The binder covers a mostly helical surface of a carrier domain-containing protein from Kitasatospora, where methionine, valine, phenylalanine and alanine side chains lie among polar and charged ones.

Target sequence: MTSPAGPAGPAPADSSSAGFDPDTLRAEIAELLGEDPEDIRDEDDLRDLGLDSMRVMHLVETWRARGARVEFADLADLGTAPTLLAWSAYLTRA

Starting binder, an 88-residue minibinder: EEERELYKRYIKEQFPELLKILKKNGYDEKKRAIVEAFEKFENGELEEAKELLIKLKKKISKTDNPELKKYFRALLDLFLDFEKVLKQ

All structures and outcomes here are computed predictions, and no binding was measured.

Binder helix 1 lies along target Met54, Met57, Val60 and Glu61, while helix 4 reaches target Ser53, Phe72, Ala73 and Asp74. Each mutant is made from the working design, the best so far, and compared with it.

## Mutant 1

With serine in place of binder Leu6, is predicted binding better, worse or the same?

Result: Worse. Leu6, in helix 1, rests against target Met57, His58 and Glu61. The mutant cannot be placed reliably on the target, but small, polar serine probably leaves that patch poorly covered. Leucine stays.

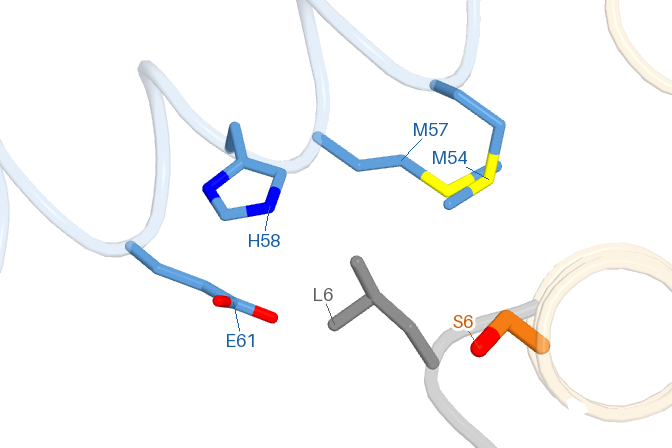
Serine (orange) in place of binder Leu6 (gray), with target Met54, Met57, His58 and Glu61 in blue. The close-ups each come from a single predicted structure, whose polar contacts are dashed; only those that persist from model to model count as bonds in the text.

## Mutant 2

With phenylalanine in place of Leu6 and valine in place of Lys70, how does the binder compare?

Result: It is predicted to bind far worse, and both mutations are dropped. Lys70, in helix 4, lies against target Ala73 and Asp77 and forms a salt bridge with Asp74. Valine cannot pair charges, and phenylalanine may crowd the leucine's site, but no dependable complex emerges to check either idea.

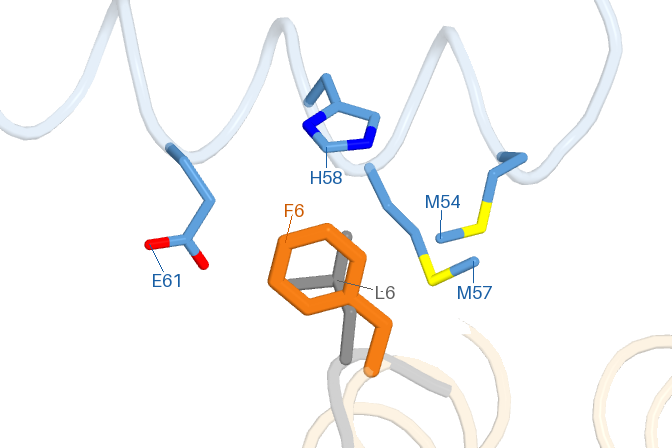
Phenylalanine in place of Leu6, near target Met54, Met57, His58 and Glu61.

## Mutant 3

Would arginine in place of binder Lys70 and methionine in place of binder Leu78 disrupt binding?

Result: Yes, severely, according to the prediction. Binder Leu78, in helix 4, normally meets target Met57 and Phe72. The mutations preserve charge and hydrophobicity, so shape may matter, though the mutant's placement is uncertain and neither can be blamed alone. Neither is kept.

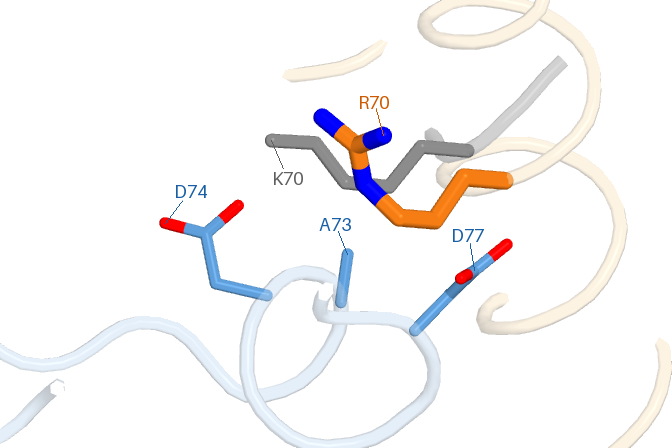
Arginine in place of Lys70, near target Ala73, Asp74 and Asp77.

## Mutant 4

Would a binder with arginine in place of Leu6 bind better or worse?

Result: Worse, as modelled, so leucine stays. Arginine touches target Met54 and Met57 and pairs with Glu61, but leaves His58. Meanwhile binder Arg9 loses its own bridge to Glu61, and binder Tyr10 loses contact with target Val60. The new salt bridge appears merely to replace an old one while disturbing the packing.

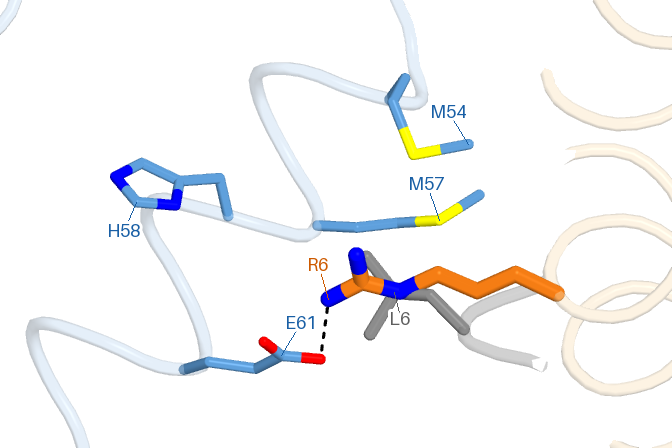
Arginine in place of Leu6, near target Met54, Met57, His58 and Glu61.

## Mutant 5

Is the binder better, worse or the same with tryptophan in place of Tyr7 and tyrosine in place of Glu13?

Result: Worse in predicted binding, and both helix 1 mutations are discarded. Tryptophan still meets target Met54 and Met57 but lacks the hydrogen bond to Ser53. Tyr13 gives up a salt bridge with target Arg64 and only grazes Glu71. Relief from repulsion by Glu71 and new hydrogen bonds elsewhere apparently do not compensate.

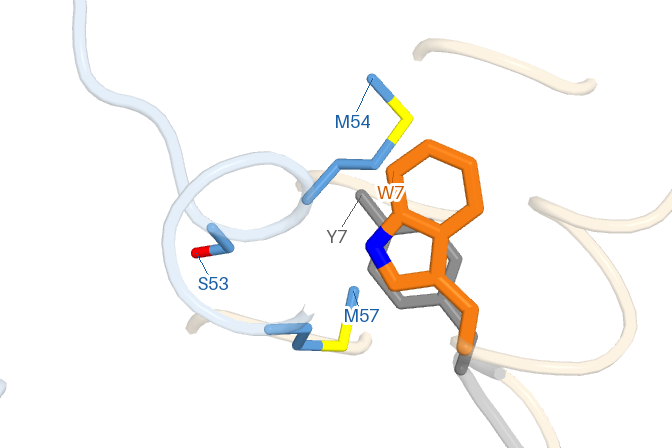
Tryptophan in place of Tyr7, near target Ser53, Met54 and Met57.

## Mutant 6

How does the binder compare after receiving phenylalanine in place of Leu6 and glutamate in place of Arg9?

Result: Its computed binding is far worse, so the working design stands. No trustworthy arrangement is found, but glutamate would face target Glu61 with a like charge where arginine made a salt bridge. Phenylalanine has now appeared in two poor mutants, though never alone.

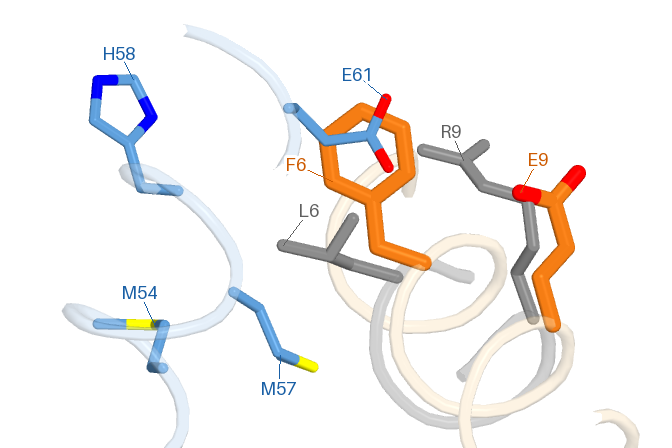
Phenylalanine in place of Leu6 and glutamate in place of Arg9, near target Met57, His58 and Glu61.

## Mutant 7

Would leucine in place of binder Arg9 and lysine in place of binder Asp81 disrupt binding?

Result: Yes, predicted binding falls sharply, and neither is retained. Leucine cannot form the salt bridge to target Glu61, and a long, positive lysine in helix 4 may not reproduce aspartate's hydrogen bond to target Ser53. The mutant's own contacts are too uncertain to read.

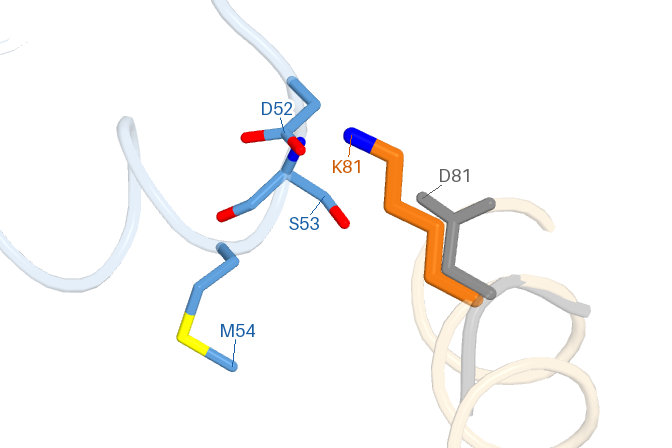
Lysine in place of Asp81, overlaid on the earlier design's pose, with target Asp52, Ser53 and Met54.

## Mutant 8

Would a binder with phenylalanine in place of Tyr10 bind the target better or worse than the working design?

Result: Better, by prediction, and this becomes the working design. The ring, in helix 1, still sits against target Met57, Val60, Glu61 and Phe72. Tyrosine's hydrogen bond to Glu61 disappears, as does the one from binder Tyr7 to target Ser53. This largely nonpolar site plausibly prefers a plain ring, since stripping water from a hydroxyl can cost more than a hydrogen bond repays.

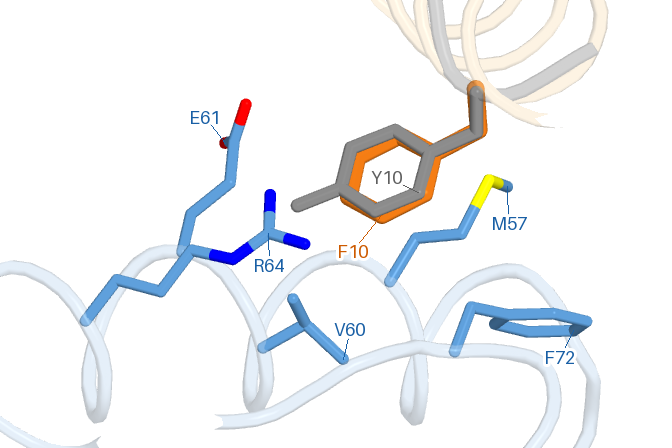
Phenylalanine in place of Tyr10, near target Met57, Val60, Glu61 and Phe72.

## Mutant 9

With histidine in place of binder Tyr7, is predicted binding better, worse or the same?

Result: Worse, so tyrosine remains. Both side chains touch target Met57, and the contacts do not explain the difference. A smaller, more polar ring may simply be a poorer partner for methionine.

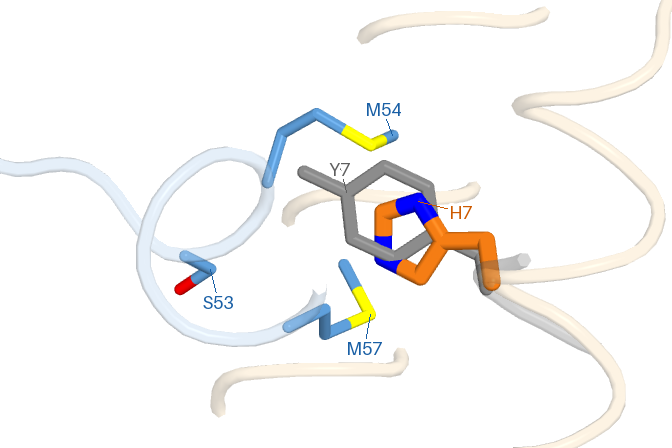
Histidine in place of Tyr7, near target Ser53, Met54 and Met57.

## Mutant 10

With arginine in place of binder Pro66 and isoleucine in place of binder Asp77, how does binding compare?

Result: It is predicted to improve, and both helix 4 mutations are carried forward. Position 66 has no lasting target contact either way. Position 77 goes from brushing target Leu78 to brushing Ser53, and binder Tyr7 regains its hydrogen bond to that serine. Removing proline might steady the helix, or removing an acid might suit this acidic target; the effects are not separated.

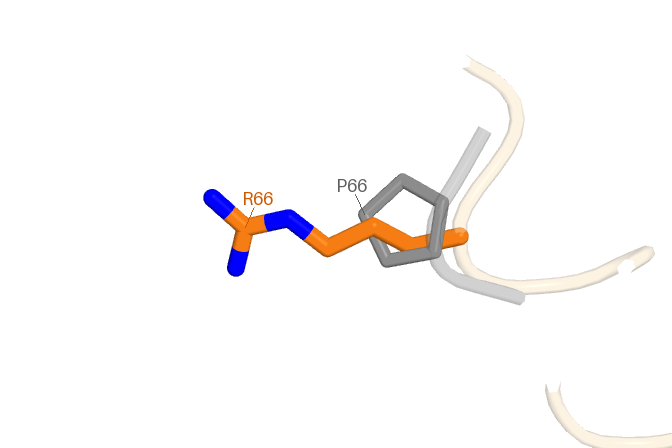
Arginine in place of Pro66, with no target residue close enough to draw.

## Mutant 11

Would asparagine in place of binder Arg73 disrupt binding?

Result: No, it enhances modelled binding and joins the working design. This helix 4 position leans on target Leu78 before and after, so the contacts offer no clear reason why the shorter, neutral side chain does better.

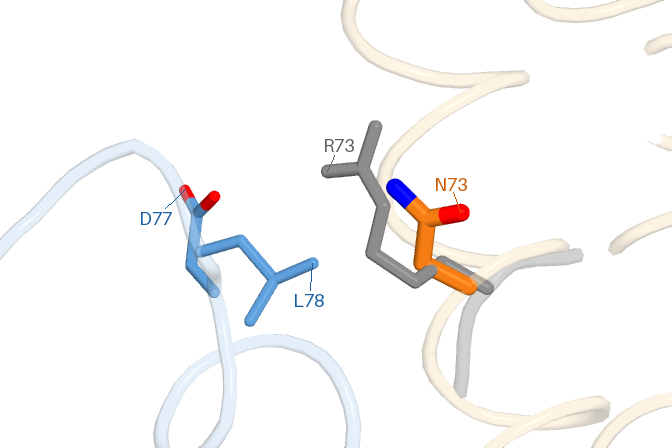
Asparagine in place of Arg73, near target Asp77 and Leu78.

## Mutant 12

Would a binder with proline in place of Glu3 and threonine in place of Gln14 bind better or worse?

Result: Better, as computed, and both are kept. Proline retains the contact with target Met54, while threonine loses glutamine's glancing touch on target Phe72 and Ala73. Proline is often tolerated in a helix's first turn and offers methionine a nonpolar neighbor, but either mutation could account for the gain.

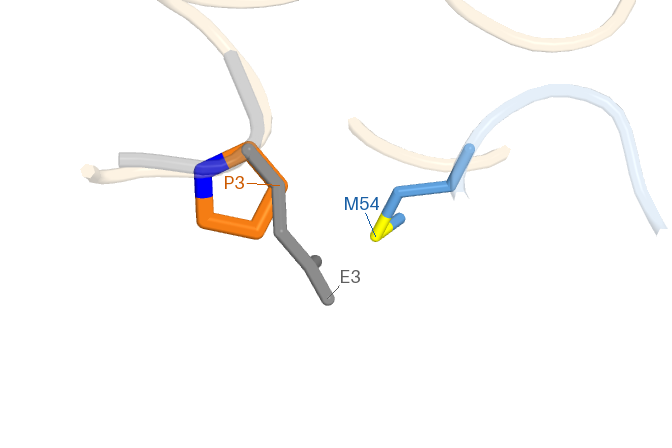
Proline in place of Glu3, near target Met54.

## Mutant 13

Is the binder better, worse or the same with glycine in place of Ser61?

Result: About the same in predicted binding. This position in binder helix 3 makes no persistent contact with the target as either residue, which fits the outcome. Serine stays.

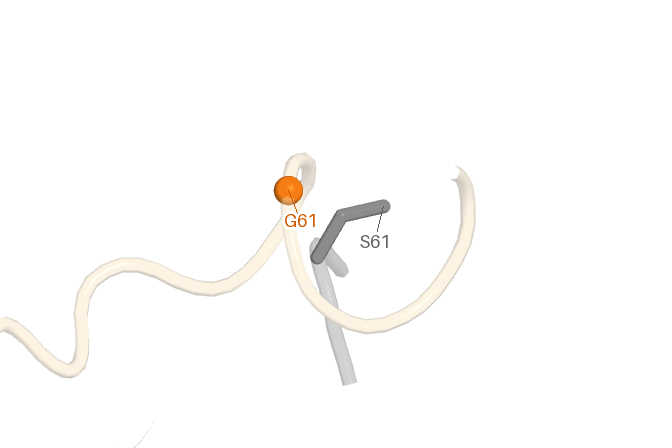
Glycine in place of Ser61, with no target residue near enough to show.

## Mutant 14

With lysine in place of Arg9 and arginine in place of Lys50, how does the binder compare?

Result: It is expected to bind comparably, and neither mutation is adopted. Lysine preserves the salt bridge to target Glu61, suggesting that either positive side chain serves. Position 50, in helix 3, stays off the interface.

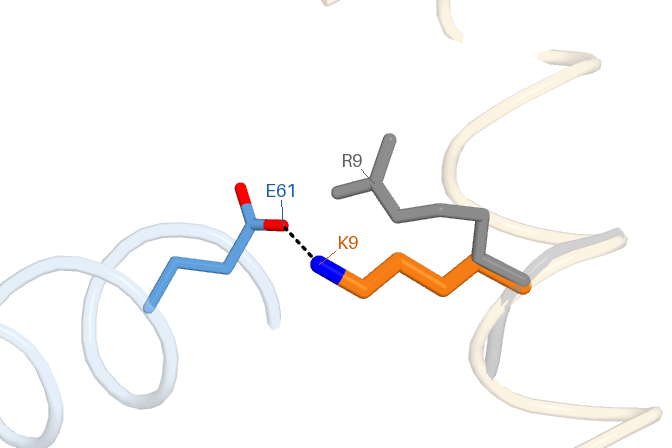
Lysine in place of Arg9, near target Glu61.

## Mutant 15

Would lysine in place of binder Leu19 and tyrosine in place of binder Ile54 disrupt binding?

Result: No, predicted binding looks undisturbed. These positions, in helices 1 and 3, do not consistently engage the target before or after. The working design is unchanged.

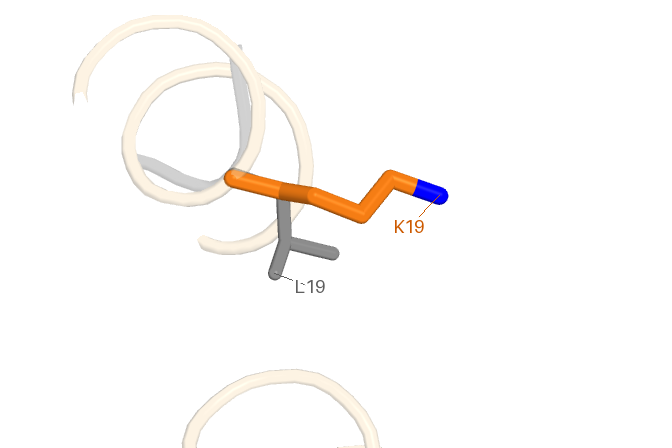
Lysine in place of Leu19, with no target residue in drawing range.

## Mutant 16

Would a binder with proline in place of Leu6 and glutamine in place of Glu13 bind better or worse?

Result: Far worse, by prediction, and both are dropped. Proline touches target Met54 and Met57 but loses His58, and glutamine reduces the salt bridge with target Arg64 to a hydrogen bond. Binder Pro3 and Asn73 also lose their contacts. A proline this far into helix 1 may distort it, though its share of the loss is unknown.

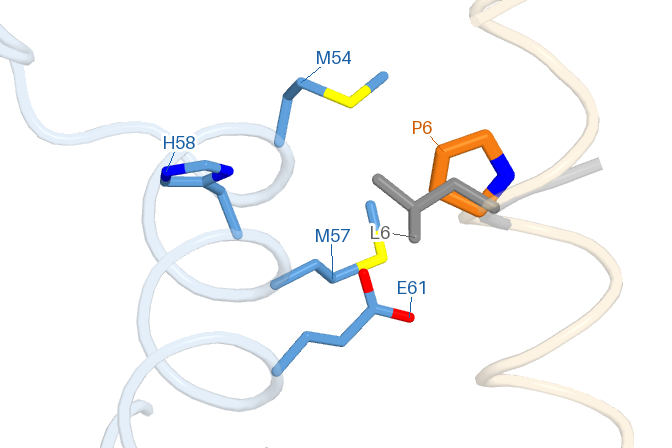
Proline in place of Leu6, near target Met54, Met57, His58 and Glu61.

## Mutant 17

Is the binder better, worse or the same with lysine in place of Glu1 and aspartate in place of Asn73?

Result: About the same, as modelled, so neither is kept. Lysine removes a like-charge approach between the binder's first residue and target Glu61, and aspartate still meets target Leu78. Repulsion at a probably flexible chain end may cost little.

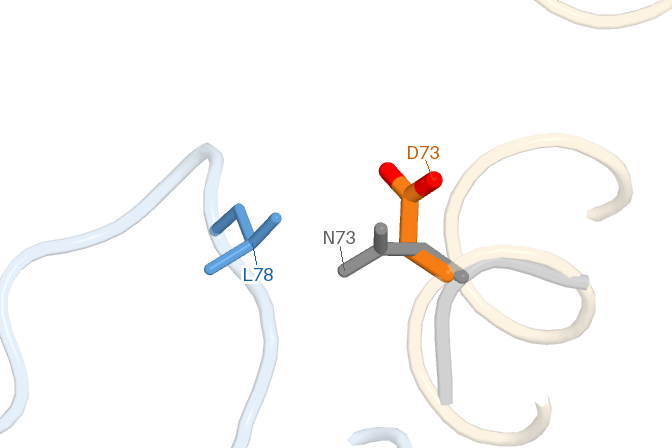
Aspartate in place of Asn73, near target Leu78.

## Mutant 18

With phenylalanine in place of binder Leu78, how does binding compare?

Result: It is predicted to be worse, and leucine stays. The ring keeps target Met57 and Phe72 and adds Ser53 and Met54, but binder Pro3 parts from target Met54, and binder Leu6 from target His58. The extra bulk seems to shift helix 1, so touching more residues need not mean a better fit.

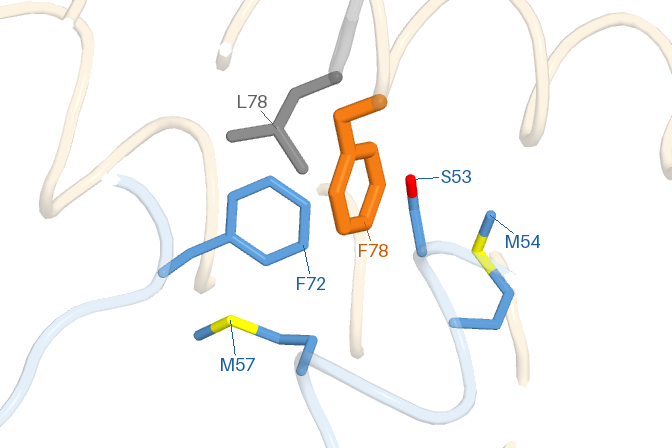
Phenylalanine in place of binder Leu78, near target Ser53, Met54, Met57 and Phe72.

## What the target wants

The best design overall is mutant 12, predicted to bind far better than the start. It carries Pro3, Phe10, Thr14, Arg66, Asn73 and Ile77.

Final sequence: EEPRELYKRFIKETFPELLKILKKNGYDEKKRAIVEAFEKFENGELEEAKELLIKLKKKISKTDNRELKKYFNALLILFLDFEKVLKQ

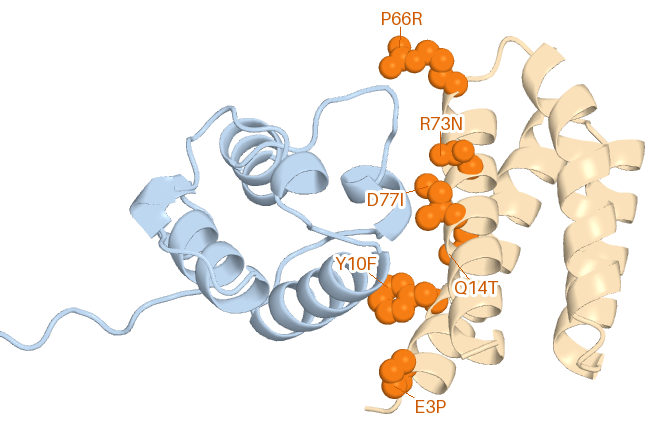
The final complex, with the target pale blue, the binder pale orange and side chains that differ from the start as orange spheres.

The predictions favor a closely fitted nonpolar center over target Met57, Val60 and Phe72. On the binder, that means phenylalanine at 10, leucines at 6 and 78, and tyrosine at 7, which can also hydrogen bond to target Ser53.

Around this center, they favor keeping complementary binder residues: arginine or lysine at 9 for target Glu61, glutamate at 13 for target Arg64, lysine at 70 for target Asp74, and aspartate at 81 for target Ser53. These preferences are less certain, since each position was changed only alongside another. At binder position 73, asparagine is preferred to arginine.

The predictions argue against serine or arginine at 6, histidine at 7 and phenylalanine at 78. More tentatively, they discourage phenylalanine or proline at 6 and giving up the surrounding salt bridges.